# Antibody edits against a CCA-adding enzyme C-terminal domain

The target was the CCA-adding enzyme C-terminal domain-containing protein from Geomicrobium sp. JCM 19038: MPTDVELFYEGLVNHLTAENVHRAMTAQGRSRHKELVKRFNQLPIQSLRDLAITPTQMIKELHVKPGPWIQRLLHTLAVFVINKEIVNDKKLLLHKARELYDETSIT

The starting binder was an antibody Fv: VH: EVQLVESGGGLVQPDGSLRLSCAVSGYSSVSDIYLNWIRQTPGKGLEWVASVNPQGETYYNPSVKGRITISRDGSKNTFYLQMNSLRAEDTAVYYCAKSILYYGDLAFDVWGQGTLVTVSS VL: DIQLTQSPSSLSASVGDRVTITCRASKSLSLFGRNALNWYQQKPGRAPKLLIYAASRLQSGVPSRFSGSGSGTHFTLTISSLQPEDFATYYCQQDFDTPWTFGQGTKVEIK

This is the structural model for those sequences.
């Protein structure tokens, strides 16, 4: 069985929307697929846009130049939320973003 | 399931222009793909050239900035690399590749077959 | 720019041997609790193939004899029992910061 993080990314990459693959499965495979869809819908978030913060807010709050690192930080926060280590709350997520950014050597 | 196919390579004169294409097939939309261009020569090895992320933001190797433009066309499920002011050192096999995006990682998990660009004097 | 230095540049080994390739980065690749270092295999005339991402995560469909380890500035790719199909050139690559850069490669030849 996949972890919640694996399930999130498989759902994001259309794992749970691949209807033709579902139809080719055995009855046992179809039952497992239904359980995975149920678990996906019960995750704290189902896409990155469900996070309580945005890239724009992170750039503004951190007072930094945008770069490829923004997307990586956003994914990192998403993983904390999916694992229920941090609640999906704007203030808590911005605080964590500051911690993570300050620990890196990005210049 | 996702497949990438490059086209548009060939022989070009110095200071000339060429547009490479990367056609996407399989289950993905171009708006879900972090697309990269990487080139390879026997002498310089593998070199990242340019990227466009799912939001449309572009990034370029400083070595090619100003001469190369990456773009996409969702209606054709295709990415492009426009190359201008070509030089001998731009001779290479050009690959398109997508980033994996699991955990925000950018490793190149699906590659095209490559297309050869030769800049002759 | 972040330089990646691989060693050795080439090696010869027998089927069944344990092979270790190293990659040293000119700066730490630790980024948000992950190591931004990837490994690829390339056979002649073919595109590179992703083996390992985030220093130690095995890509789907890659045999378990491949493993990655390391952190910060020092990383290794290990093939626990070399097979005939593992004849190839191996590259490390960083996705910490632009420009993304590759090592010079390590050619593995089967005796």
């Amino acid at each position: 069985m996949p972890t919640d993080v694996e399930l999130f990314y498989e759902g994001l990459v259309n794992h749970l929307t691949a209807e033709n693959v579902h139809r080719a499965m055995t009855a046992q495979g179809r039952s497992r697929h239904k359980e995975l869809v149920k678990r996906f819908n019960q995750l704290p978030i189902q896409s990155l846009r469900d996070l309580a913060i945005t890239p724009t807010q992170m750039i503004k709050e951190l007072h930094v130049k945008p770069g490829p690192w923004i997307q990586r930080l956003l994914h990192t926060l998403a993983v904390f939320v999916i694992n229920k280590e941090i609640v999906n709350d704007k203030k808590l997520l911005l605080h964590k973003a500051r911690e993570l950014y300050d620990e890196t050597s990005i210049t | 399931e996702v497949q990438l196919v490059e086209s548009g390579g060939g022989l070009v004169q110095p200071d000339g222009s060429l547009r490479l294409s990367c056609a996407v097939s399989g289950y993905s939309s171009v708006s879900d793909i972090y697309l990269n261009w990487i080139r390879q020569t026997p002498g310089k090895g593998l070199e990242w050239v340019a990227s466009v992320n799912p939001q449309g933001e572009t990034y370029y190797n400083p070595s090619v900035k100003g001469r190369i433009t990456i773009s996409r066309d969702g209606s054709k499920n295709t990415f492009y690399l426009q190359m201008n002011s070509l030089r001998a050192e731009d001779t290479a096999v050009y690959y398109c590749a997508k980033s994996i995006l699991y955990y925000g990682d950018l490793a190149f998990d699906v590659w095209g077959q490559g297309t050869l660009v030769t800049v002759s004097s | 720019d972040i330089q990646l230095t691989q060693s050795p540049s080439s090696l010869s080994a027998s089927v069944g041997d344990r092979v270790t390739i190293t990659c040293r980065a000119s700066k730490s690749l630790s980024l948000f609790g992950r190591n931004a270092l990837n490994w690829y295999q390339q056979k002649p005339g073919r595109a590179p193939k992703l083996l390992i991402y985030a220093a130690s995560r095995l890509q789907s469909g890659v045999p378990s004899r491949f493993s990655g380890s390391g952190s910060g500035t020092h990383f290794t790719l290990t093939i626990s029992s070399l097979q005939p199909e593992d004849f190839a050139t191996y590259y490390c690559q960083q996705d910490f910061d632009t420009p993304w850069t590759f090592g010079q490669g390590t050619k593995v030849e089967i005796k």

The site centred on the target helix bearing Q71 and R72, flanked by helical V5 and Y9 and a loop around S105. Heavy-chain D105 and light-chain D95 both formed salt bridges with target R72, and light-chain F32 nestled among target W69, L73, T76 and L100.

Numbering is sequential along each chain, rather than by an antibody scheme. All structures and outcomes here are model predictions, untested by experiment. Each candidate was compared with the baseline, the best design so far.

## Candidate 1

Heavy-chain Y59D + light-chain A36L + D95N came out far behind in the prediction. Heavy-chain Y59 had rested on target G67 and P68, while light-chain A36 grazed target R72. Removing the ring or neutralizing a salt-bridging aspartate could each have been costly, but no reliable pose emerged to show which.

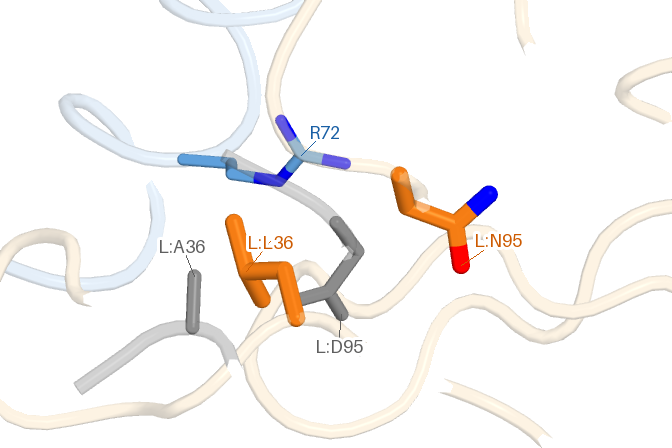
Light-chain D95N and A36L by target R72, with old side chains gray, new ones orange and target residues blue. Throughout, dashed lines are the polar contacts of just the one model drawn; the text follows the consensus of the predictions, so the two can differ.

## Candidate 2

Heavy-chain Y34S + Y102H + light-chain D95Y was a much poorer predicted binder. The serine lost the tyrosine's packing on target Q71, though the histidine still met target Y9. Light-chain Y95 touched target R72 but could not pair with its charge, and the heavy-chain D105 salt bridge vanished too. Losing both bridges plausibly contributed.

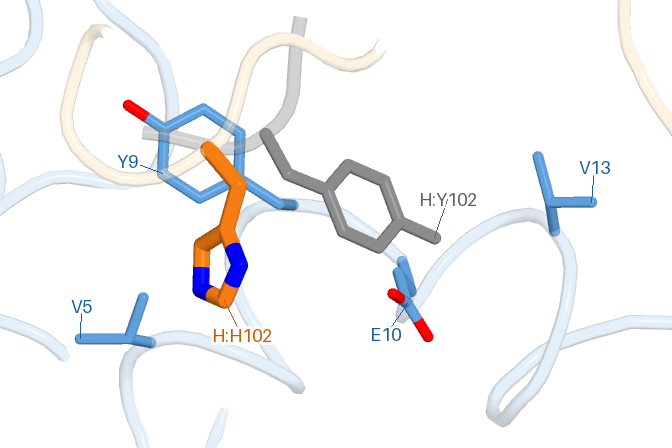
Heavy-chain Y102H with target V5, Y9, E10 and V13.

## Candidate 3

Heavy-chain Y27F + L101Y + light-chain A36F was predicted to weaken binding sharply. All three original residues had only brushed the target. The larger rings at heavy-chain 101 and light-chain 36 may have crowded the interface, but without a dependable pose the cause stayed open.

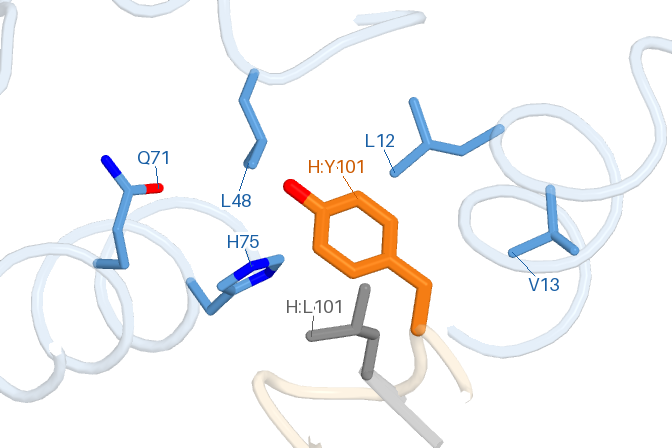
Heavy-chain L101Y with target V13, Q71 and H75.

## Candidate 4

With light-chain K27A + F32Y, the prediction fell far behind and the pose became uncertain. Alanine could not replace the lysine's hydrogen bond to the target S105 backbone. Tyrosine added a hydroxyl where phenylalanine had occupied a largely hydrophobic pocket, perhaps a poor place for a polar group.

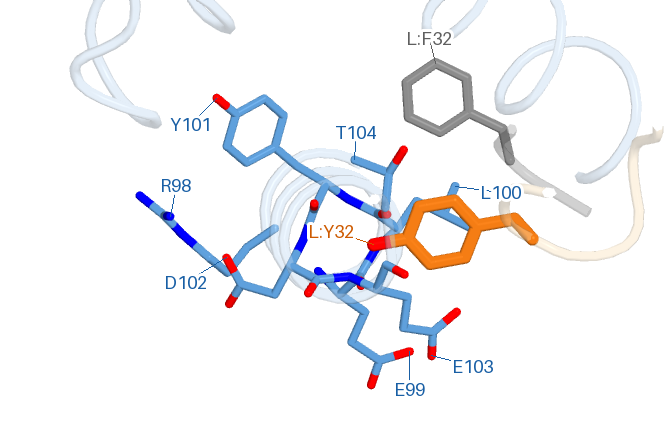
Light-chain F32Y, laid onto the baseline's pose, with target L100, Y101 and T104.

## Candidate 5

Light-chain L31Q + F32K + F96S also made a far poorer predicted binder. The leucine had lain against target R72, T104 and I106. All three edits replaced hydrophobic side chains with polar ones, and a charge in the light-chain F32 pocket was probably unfavorable, although no trustworthy pose confirmed this.

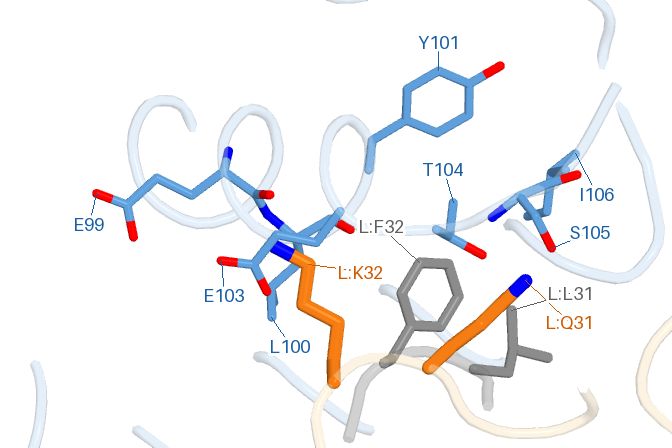
Light-chain F32K and L31Q, laid onto the baseline's pose, with target L100, T104 and I106.

## Candidate 6

Heavy-chain N53D + light-chain F96Y came out ahead in the prediction and became the baseline. Where phenylalanine had skimmed target S105, tyrosine hydrogen-bonded to its side chain and backbone, although light-chain K27 lost its own bond there. The aspartate settled against target Q71, and heavy-chain Y59 gained a bond to the target G67 backbone. Either edit could have helped.

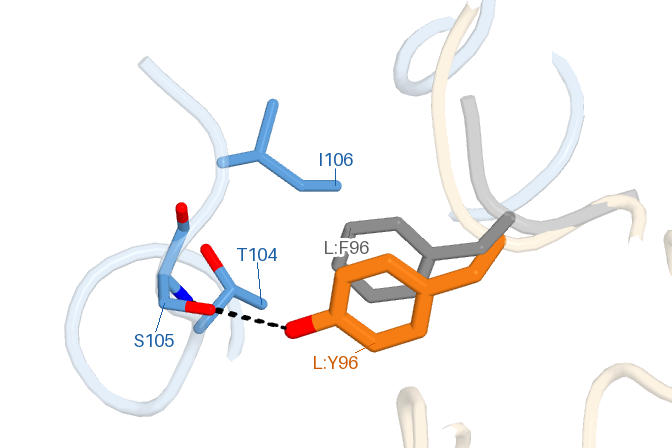
Light-chain F96Y with target T104, S105 and I106.

## Candidate 7

Heavy-chain L101F + light-chain T98Q was predicted to weaken binding. The phenylalanine reached target Y9 but gave up the leucine's backbone hydrogen bond to target H75; the glutamine kept threonine's contact with target P68. Heavy-chain Y59 and Y102 lost bonds to target G67 and E10, respectively, suggesting a wider rearrangement.

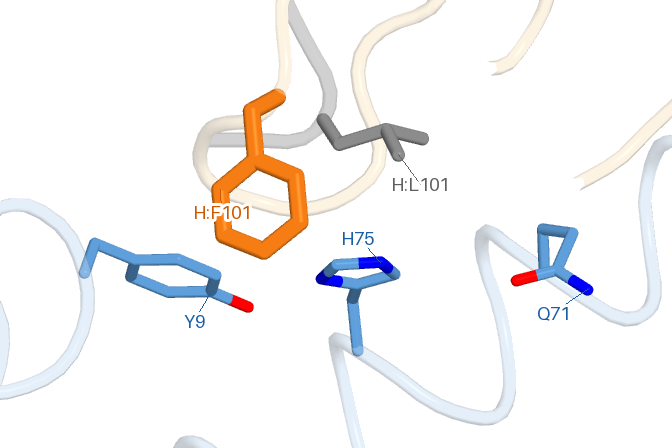
Heavy-chain L101F with target Y9, Q71 and H75.

## Candidate 8

The prediction put heavy-chain L101P + Y102F behind the baseline. Proline, which constrains the backbone and lacks an amide hydrogen, lost the bond to target H75. Phenylalanine stayed on target Y9 but had no hydroxyl to offer target E10. Either loss might have mattered.

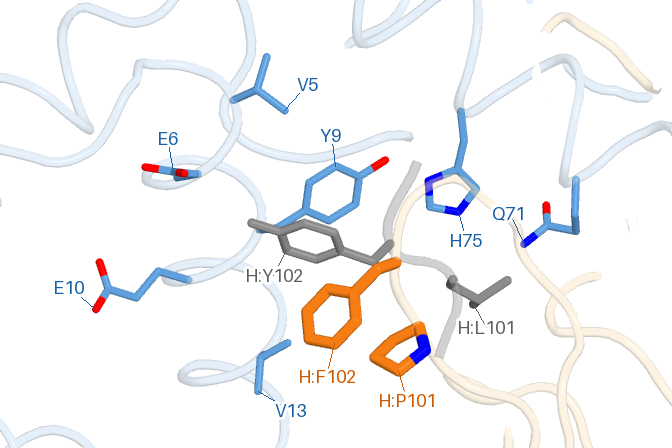
Heavy-chain Y102F and L101P with target Y9, E10 and H75.

## Candidate 9

Heavy-chain D53N + Y59D was a poorer predicted binder. Restoring asparagine loosened the contact with target Q71. The short, charged aspartate hardly reached target P68 and lost the tyrosine's packing and hydrogen bond at target G67. A broad ring probably suited this glycine-proline surface better.

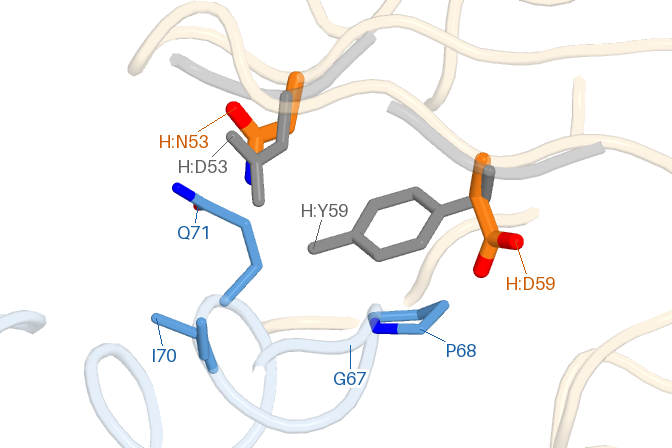
Heavy-chain Y59D and D53N with target G67, P68 and Q71.

## Candidate 10

Heavy-chain Y59D + Y103W came out behind in the prediction. Tryptophan preserved the packing on target V5 and V79 and added a backbone hydrogen bond to target Y9. The aspartate again lost hold of target G67 and P68, making it the likelier liability.

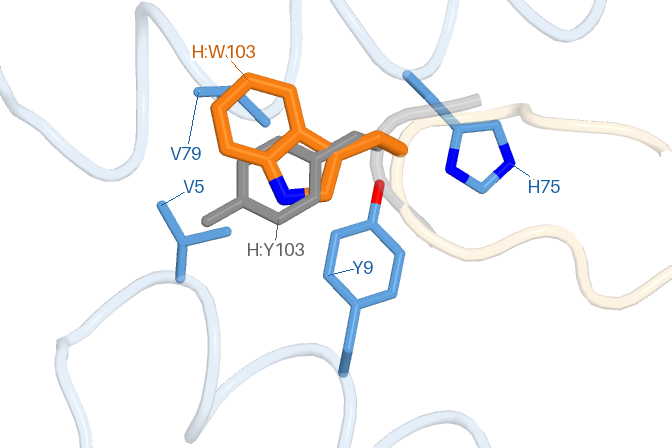
Heavy-chain Y103W with target V5, Y9 and V79.

## Candidate 11

Heavy-chain Q55E + E57Y was predicted to strengthen binding, and both edits were carried forward. The old glutamate had scarcely met target P66, whereas tyrosine covered target I59, P66 and I70, a hydrophobic patch suited to a ring. That likely outweighed heavy-chain E55 losing glutamine's hydrogen bond to target Q71. Light-chain D97 also gained bonds to target T107.

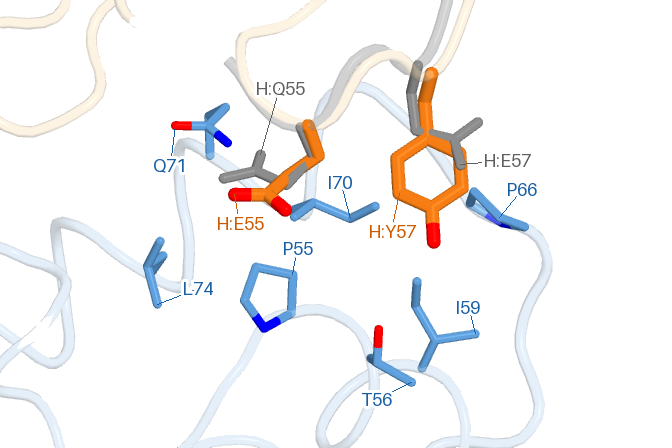
Heavy-chain E57Y and Q55E with target P55, I59, P66 and I70.

## Candidate 12

Heavy-chain Y103E + light-chain S30I + W100L yielded a better predicted binder and the next baseline. The glutamate lay against target V5 and V79, giving up tyrosine's contacts with target Y9. Light-chain position 30 made no lasting contact before or after. The leucine lost tryptophan's contact with target P68, which heavy-chain L106 now touched. These contacts did not clearly explain the gain.

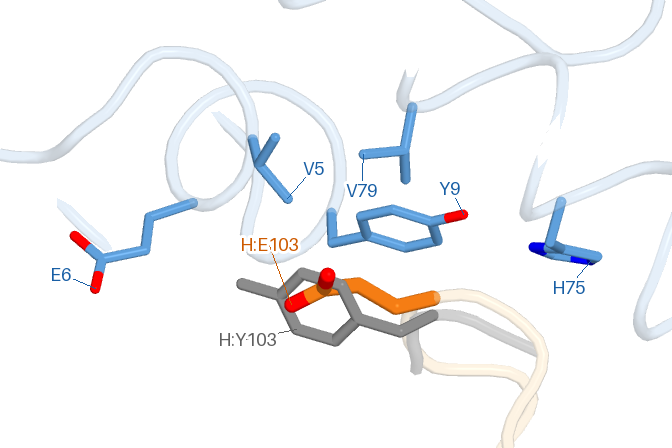
Heavy-chain Y103E with target V5, Y9 and V79.

## Candidate 13

Heavy-chain E55L + Y102F came out about level in the prediction, so the baseline stood. Leucine kept the contact with target P55, and phenylalanine that with target Y9. The tyrosine's bond to target E10 was already absent from this baseline, perhaps making its hydroxyl dispensable.

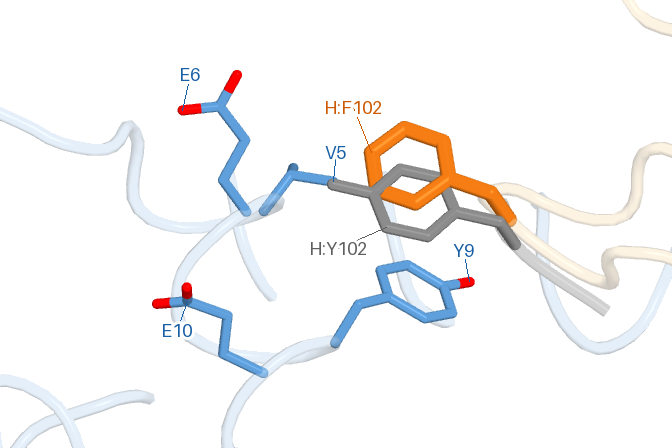
Heavy-chain Y102F with target V5, E6, Y9 and E10.

## Candidate 14

Predicted binding weakened with heavy-chain Y57S + D105E. Serine left target I59, P66 and I70 without their ring, a plausible cost. The longer glutamate kept the salt bridge to target R72, but heavy-chain L106 slipped off that arginine and the like-charged light-chain R34 drew close to it.

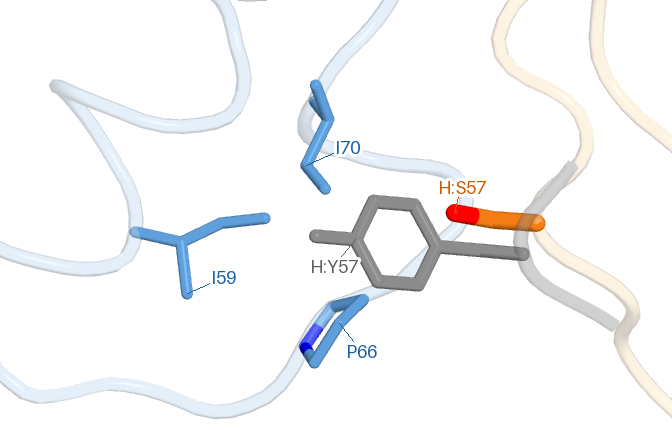
Heavy-chain Y57S with target I59, P66 and I70.

## Candidate 15

Heavy-chain D32L + Y59D finished far behind in the prediction. Heavy-chain position 32 had no stable target contact in either form. Replacing the tyrosine removed the packing across target P66 to P68 and the bond to G67, while heavy-chain Y57 lost target I70. Both aromatic footholds thus seemed to suffer.

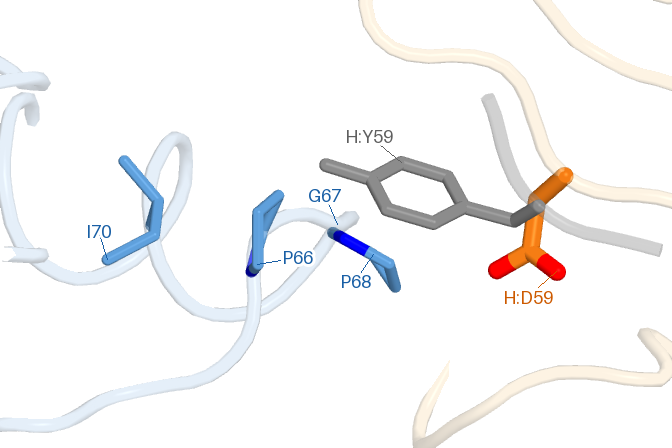
Heavy-chain Y59D with target P66, G67, P68 and I70.

## The final design

Candidate 12 was the best overall, a far better predicted binder than the start, with a confidently modelled interface. It carried heavy-chain N53D + Q55E + E57Y + Y103E and light-chain S30I + F96Y + W100L.

Its sequence was: VH: EVQLVESGGGLVQPDGSLRLSCAVSGYSSVSDIYLNWIRQTPGKGLEWVASVDPEGYTYYNPSVKGRITISRDGSKNTFYLQMNSLRAEDTAVYYCAKSILYEGDLAFDVWGQGTLVTVSS VL: DIQLTQSPSSLSASVGDRVTITCRASKSLILFGRNALNWYQQKPGRAPKLLIYAASRLQSGVPSRFSGSGSGTHFTLTISSLQPEDFATYYCQQDYDTPLTFGQGTKVEIK

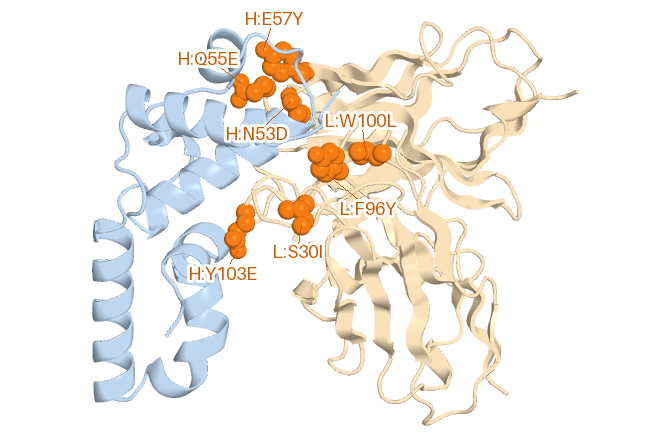
The final complex, with the target pale blue, the binder pale orange and side chains changed from the start as orange spheres.

## What the predictions favor

Because edits always came in groups, these preferences are inferences. The predictions favor acids at heavy-chain 105 and light-chain 95 to pair with target R72, and hydrophobic light-chain L31 and F32 beside it. They favor tyrosines at heavy-chain 57 and 59 over target I59, I70 and P66 to P68, another at heavy-chain 34 against target Q71, and a hydrogen-bonding tyrosine at light-chain 96 for target S105.

Heavy-chain 55, 102 and 103 appeared more tolerant. The predictions argue against aspartate at heavy-chain 59, serine at heavy-chain 57, polar groups at light-chain 32 and removing the charge at light-chain 95. Replacing heavy-chain L101 or enlarging light-chain A36 also appeared only in poorer predicted binders.